Q: Which surface of the target, a TauD/TfdA family dioxygenase, does this minibinder cover?

Target: MDMAHRPVPARYLVLGMLECSSGTAATELLDAGLLLPDELYEAASTEPFLVRTGAKSFYATIKGKGQPFLRLDPGCMEGATERARRLMARLGELCVPPTYVHRWTPGSVLVLDNWKVFHRRADARNDPTRALFRISILGESS

Starting binder: QDLIDEAVDLTDDGLDDFKKGKLKAFVVNIPKKDQKNLKKILKKIAKKILKKNGLDGYKLEVRKNKNDDDSSF

Computed backbone of the complex, before any changes:
Amino acid sequence: MDMAHRPVPARYLVLGMLECSSGTAATELLDAGLLLPDELYEAASTEPFLVRTGAKSFYATIKGKGQPFLRLDPGCMEGATERARRLMARLGELCVPPTYVHRWTPGSVLVLDNWKVFHRRADARNDPTRALFRISILGESS
Amino acid sequence: QDLIDEAVDLTDDGLDDFKKGKLKAFVVNIPKKDQKNLKKILKKIAKKILKKNGLDGYKLEVRKNKNDDDSSF
């Protein structure tokens, strides 16, 4: 989720590939509704996480009351309780297959609903020719 | 200019499907002759997204990073 460290994450993400090699890593998409199994919903709604943005921080649950998105980014979210840390570890162990794999070519543009889709680089393969433009359409109060 | 407008029109169809909840992502492929204008095209797509959603207060950030499409999970 792009900008998971904001009170309201980015609404849409636009990725445009200016330049890449033929072996450049794909971008994998996952429907956010497929990541959170029913047995984890209660903990996702109640367990607190510290969300960090450098010197600033706030507490949040993964599934907020009335929240139209799931907040999930291990890079900026730390469990504030033992149960929250276990929840994050359990989510990292899930082997949910991607909903879609986008294979890049120069001039390819991917537009995604950042509130409903998680995204990741398919592998750690380095491509020094890879040049990607990224536009984040911010949510409320951005 | 005609091809830039075509790319924006294709985005418009994808955005309609977003509003209907039927689509969560889509792809637009820019013809090779227009790829030098990719940044300008992306800005036009972003402006269409803002207008189509009827919301003030969205901000546009352009970030160029060779490895910066990582990951929310």

A: A largely hydrophobic stretch of sheet. The binder's first strand pairs with the target around Val109 and Val111, its second runs beside target Phe133 and Ile135, and its second helix packs across these residues. Every structure and outcome here is computed, with nothing measured in a lab. Each design edits the incumbent, the best binder so far, and only improvements carry forward.

Q: Would K24Y+K43Q+A46V make binding worse or better?

A: Far worse, as predicted. Tyr24 loses the salt bridge that loop residue Lys24 makes with target Asp31. In the second helix, Gln43 packs on target Ile135, while position 46 shifts from that residue to Ile137. The lost charge pairing may matter, but no edit is isolated.

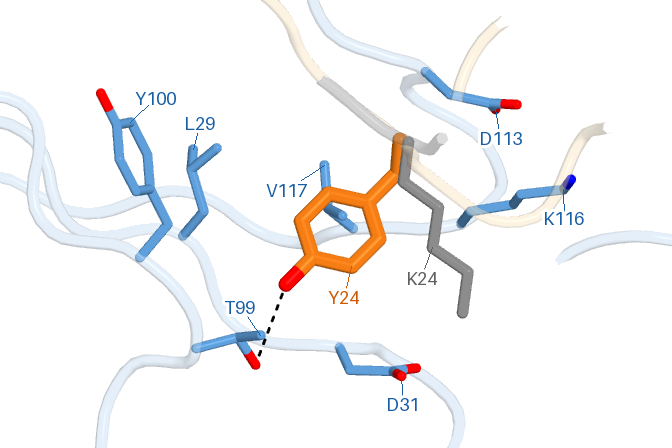
K24Y near target Asp31, Lys116 and Val117, with the old side chain gray, the new orange and target residues blue. The close-ups each come from a single predicted structure, whose polar contacts are dashed; the text follows the consensus of the predictions, so the two can differ.

Q: What is F26Y+D69E+S72L likely to do?

A: Likely nothing much. Tyr26 keeps the strand pairing with target Val111. In the binder's tail, Glu69 loses the salt bridge to target Arg130 and Leu72 the hydrogen bonds to Met1 and His119, suggesting these contribute little.

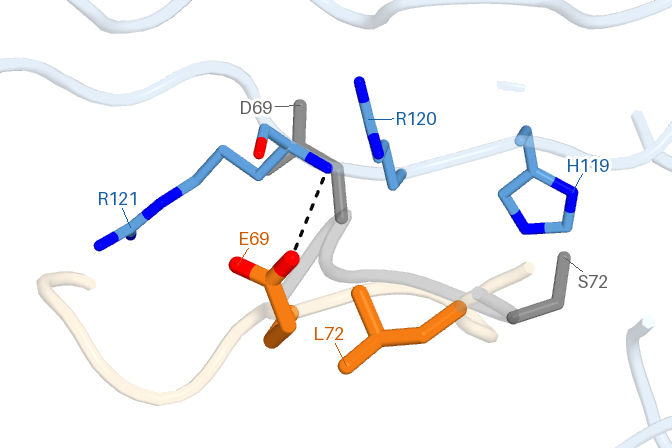
D69E and S72L near target His119, Arg120 and Arg121.

Q: True or false: K64N+D69L binds less tightly than the incumbent.

A: False; predicted binding is roughly equal. Asn64 leaves target Ala131, and Leu69 packs on target His119 and Arg134. The binder's Asp68 takes over the Arg130 salt bridge, perhaps compensating.

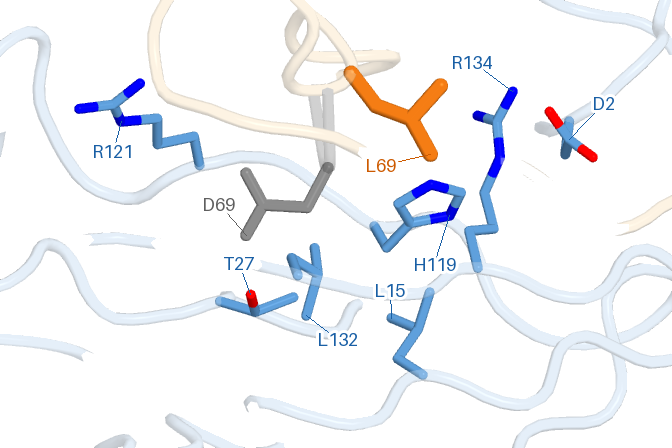
D69L near target His119 and Arg134.

Q: Would L38F+R63W+K66Q hurt or help?

A: Neither, in the model. Helical Phe38 extends its reach to target Met17, Gly107 and Val109. Trp63 removes a positive charge beside target Arg134 and pairs with Leu132's backbone, while Gln66 stays peripheral. The added contact brings no clear gain.

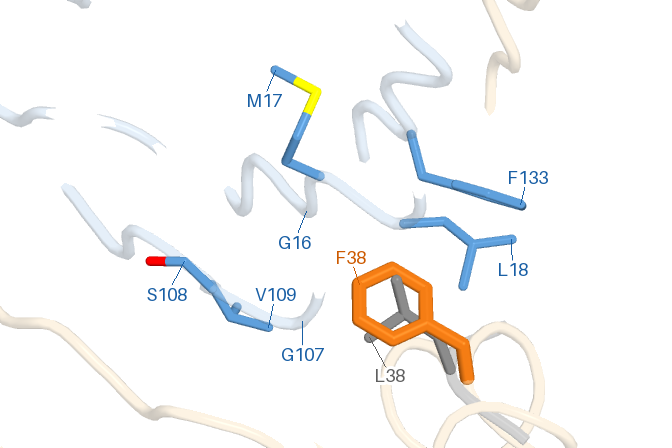
L38F near target Met17, Leu18 and Phe133.

Q: What is V28I+K59H+R63Q likely to do?

A: Likely enhance binding, so it becomes the incumbent. In the second strand, His59 and Gln63 gain backbone hydrogen bonds to target Ser136 and Leu132, and His59 packs on Met3. Ile28 stays paired with target Val109. Better pairing and less repulsion from Arg134 may help, though the previous design also removed that charge without benefit.

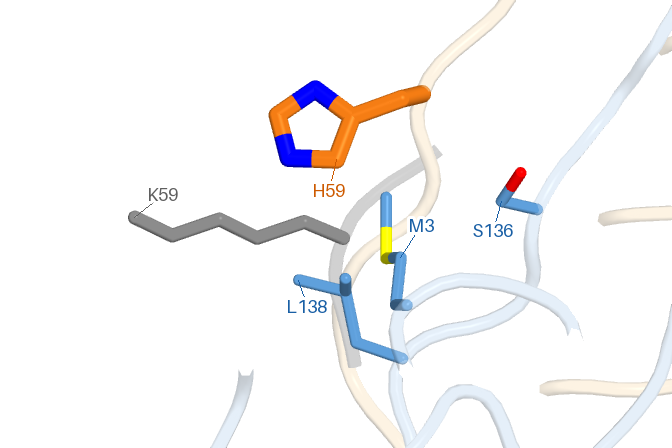
K59H near target Met3, Ser136 and Leu138.

Q: True or false: V27I+I49M+F73I binds less tightly.

A: True, by prediction. Ile27 and Met49 add contact with target Tyr100 and Val111, respectively. But terminal Ile73 gives up the ring's packing on target Leu30, Phe118 and His119, and the binder's Asn53 loses its hydrogen bond to Tyr12. Either loss could be responsible.

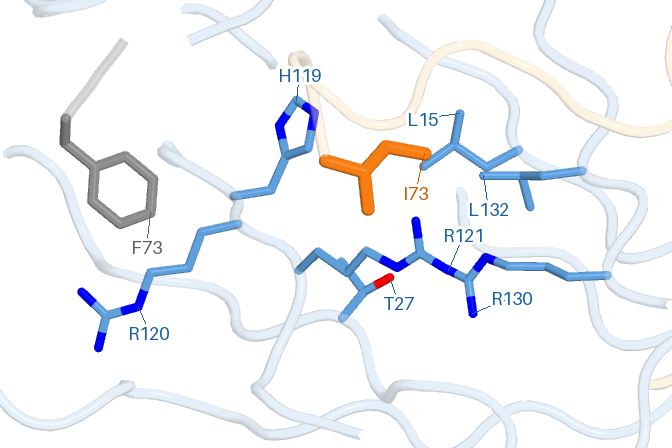
F73I near target His119 and Arg120.

Q: Would Q63W+S72T be worse or better?

A: Predicted worse. Trp63 keeps its pairing with target Leu132 and adds packing there, while Thr72, like the serine, only grazes the target. The binder's Phe73 loses a hydrogen bond to Arg120, but the contacts offer no clear explanation.

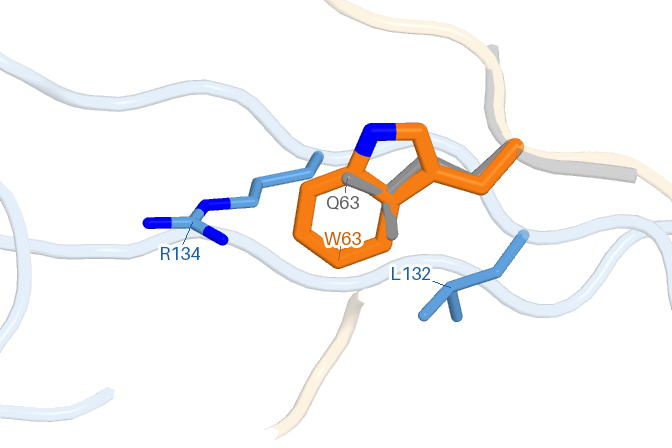
Q63W beside target Leu132 and Arg134.

Q: What is V27L+I28F+I45Y likely to do?

A: Likely diminish binding greatly. Leu27 adds target Tyr100, Phe28 packs on Val109, and Tyr45 trades Val14 for Val111. The binder's Ala46 loses target Ile135, so the new rings may crowd the space between strand and helix.

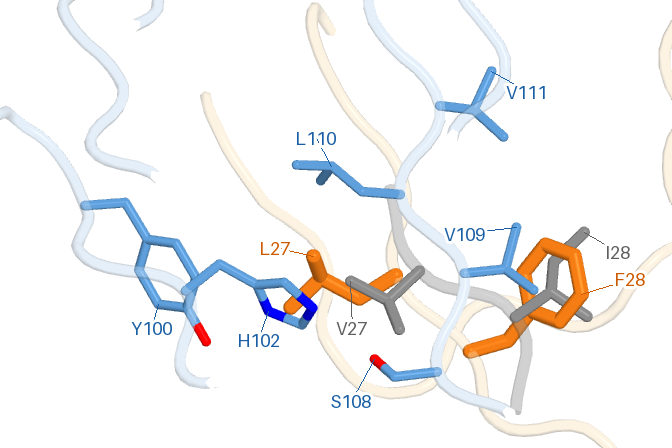
V27L and I28F near target Tyr100, His102 and Val109.

Q: True or false: Y58L+N67V binds less tightly.

A: True; weaker binding is expected. Leu58 keeps target Ile137 but loses Ile135, and Val67 loses a marginal contact with Arg121. Backbone bonds to target Leu138 and Arg130 vanish, suggesting the second strand frays at both ends.

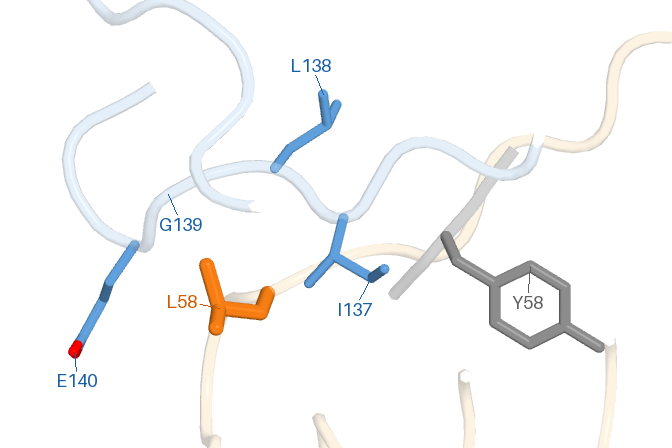
Y58L near target Ile137 and Leu138.

Q: Would K39R+V62L+D70E hurt or help?

A: Neither, as modelled. Arg39 still rests on target Phe133, and Leu62 spreads from there to Ala131 and Leu132. Glu70 loses both a salt bridge to target Arg134 and an unfavorable approach to Asp2, which may cancel out.

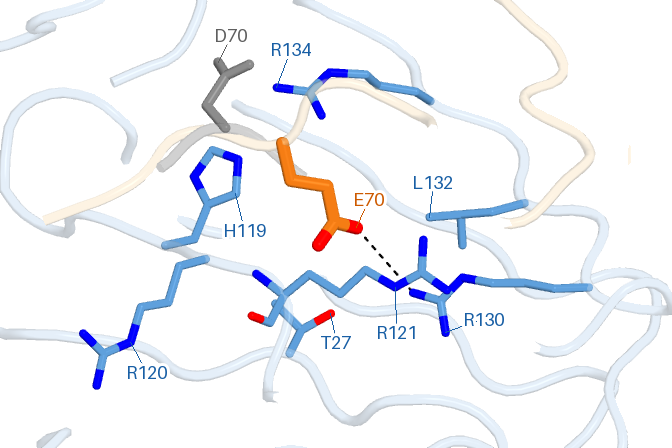
D70E near target Arg120 and Arg134.

Q: What is L38F+K39N+N67M likely to do?

A: Likely weaken binding. Phe38 gains target Met17, Gly107 and Val109 but now loses Phe133, which Asn39 still touches; Met67 makes no lasting contact. The binder's Gln35 loses its hydrogen bond to Pro106. Since Phe38 is tolerated earlier, the combination may be what unsettles this end of the helix.

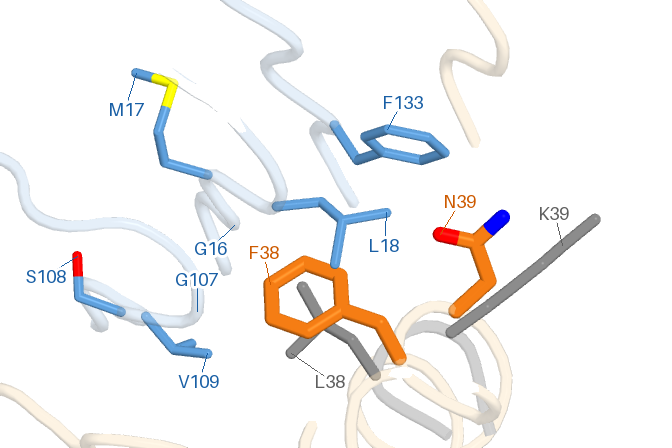
L38F and K39N near target Leu18 and Phe133.

Q: True or false: F18M+N29Q binds less tightly.

A: False; it is predicted to bind more tightly and becomes the incumbent. Met18, in the first helix, keeps target Tyr12, Val111 and Leu112 and adds Asp113. Gln29 hydrogen-bonds to target Thr105 and Pro106's backbone, which the shorter asparagine does not. Flexibility at one site and reach at the other could both help.

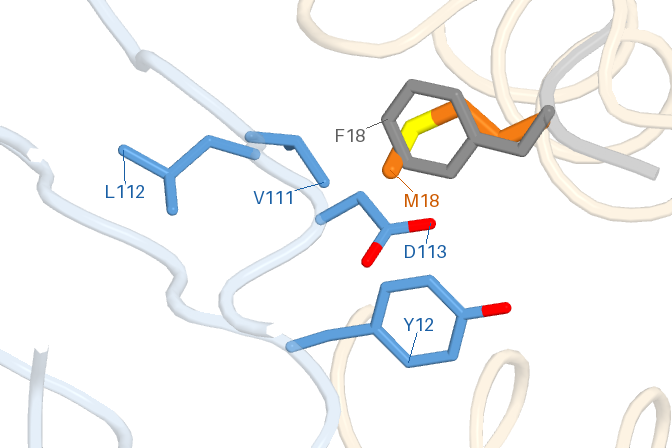
F18M against target Tyr12, Val111, Leu112 and Asp113.

Q: Would A25I+L55A+Y58L be worse or better?

A: Worse, in the prediction. Ile25, on the first strand, trades target Leu112 for Leu29 and Val117. Ala55 seems too short to keep the loop's packing on target Arg11 and Tyr12. Leu58 holds both Ile135 and Ile137 this time, yet both designs carrying it fare worse.

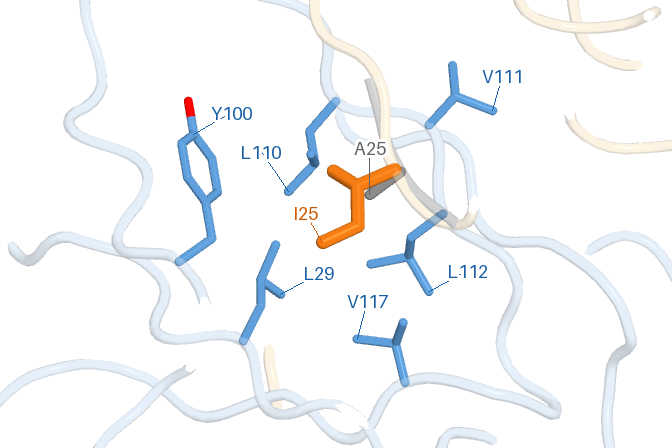
A25I near target Leu29, Leu112 and Val117.

Q: What is E61L+N67G likely to do?

A: Likely little. Leu61 keeps the backbone bond to target Arg134, which needs no particular side chain. Gly67 loses a hydrogen bond to target Asn126 at no evident cost.

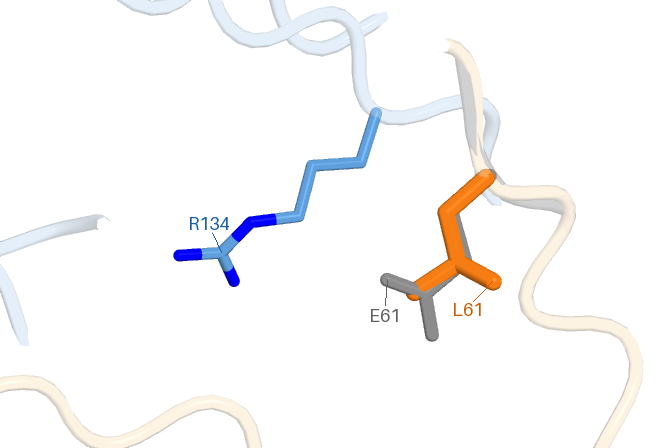
E61L beside target Arg134.

Q: True or false: M18W+G54N binds less tightly.

A: True, and the predicted drop is large. Trp18 loses target Asp113, and packing slips elsewhere: binder Ile28 leaves Val109, Leu38 leaves Phe133 and Ala46 leaves Ile135. Tryptophan may be too bulky, although Asn54, with no stable target contact, could disturb a turn suited to glycine.

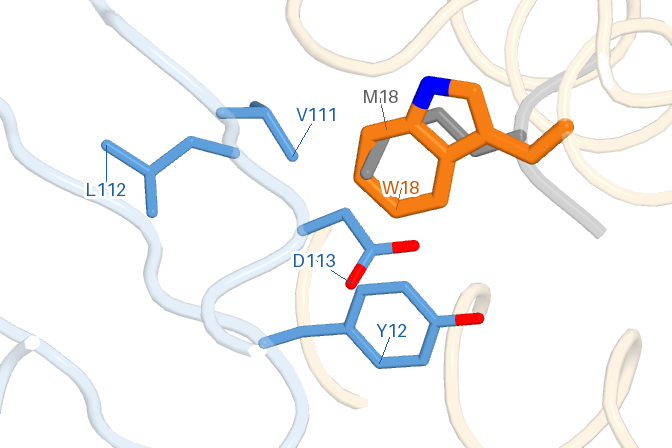
M18W against target Tyr12, Val111 and Leu112.

Q: Would N65T+D69E hurt or help?

A: Neither, by prediction. Thr65 exchanges contacts with target Pro128 and Arg130 for a backbone hydrogen bond to Arg121. Previously free, position 69 now bonds to target Thr27 and Arg130. Such loop contacts appear interchangeable.

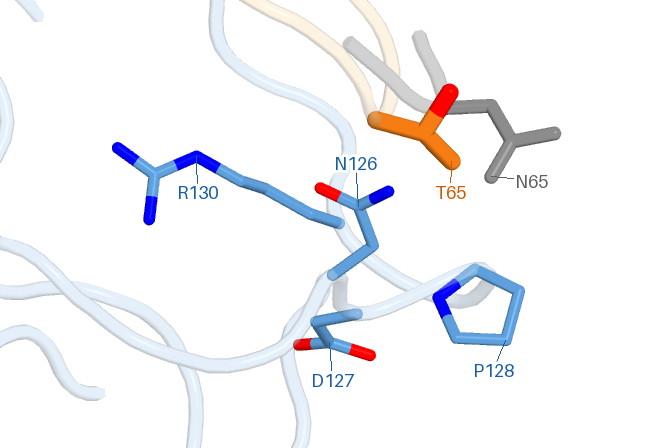
N65T near target Pro128 and Arg130.

Q: What is K39R+N67H likely to do?

A: Likely nothing much. Arg39 packs on target Phe133 as lysine does, and His67 drops the Asn126 hydrogen bond, which again seems dispensable.

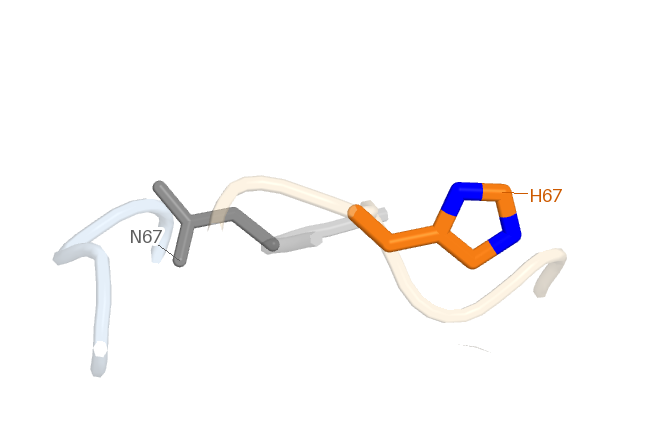
N67H, with no target residue close enough to be drawn.

Q: Which design is best overall?

A: The one carrying V28I+K59H+R63Q and F18M+N29Q, predicted to bind far better than the start, with a confidently modelled interface.

Final binder: QDLIDEAVDLTDDGLDDMKKGKLKAFVIQIPKKDQKNLKKILKKIAKKILKKNGLDGYHLEVQKNKNDDDSSF

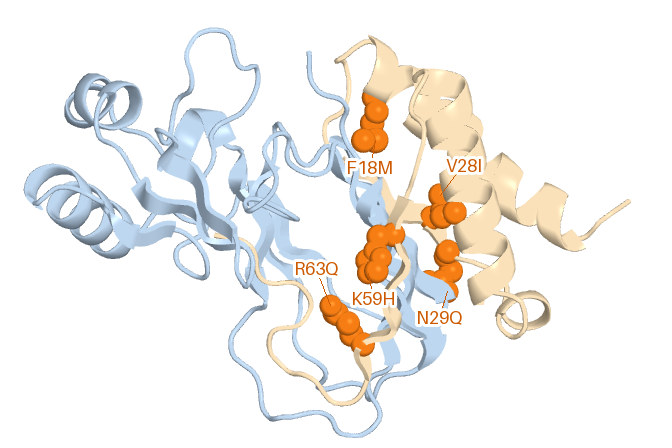
The final complex, with the target pale blue, the binder pale orange and changed side chains as orange spheres.

Q: What does this target want from a binder?

A: The predictions favor backbone pairing along both sheet edges: binder Phe26, Ile28 and Ile30 with target Val111, Val109 and Gly107, and binder His59, Glu61 and Gln63 with target Ser136, Arg134 and Leu132. Between them, mostly aliphatic side chains at binder positions 38, 42, 45, 46 and 49 cover target Leu18, Val14, Phe133, Ile135 and Ile137.

Because edits come in groups, individual preferences are inferences. The favored binder has flexible methionine at 18, a positive charge at 24, far-reaching polar glutamine at 29 and neutral glutamine at 63. It keeps hydrophobic Leu55 and aromatic Tyr58 and Phe73. Designs with large rings at 18, 24, 28 or 45 fare much worse, and those that shrink 55, 58 or 73 also lose ground. Reworking polar contacts across binder positions 64 to 70 offers little predicted gain.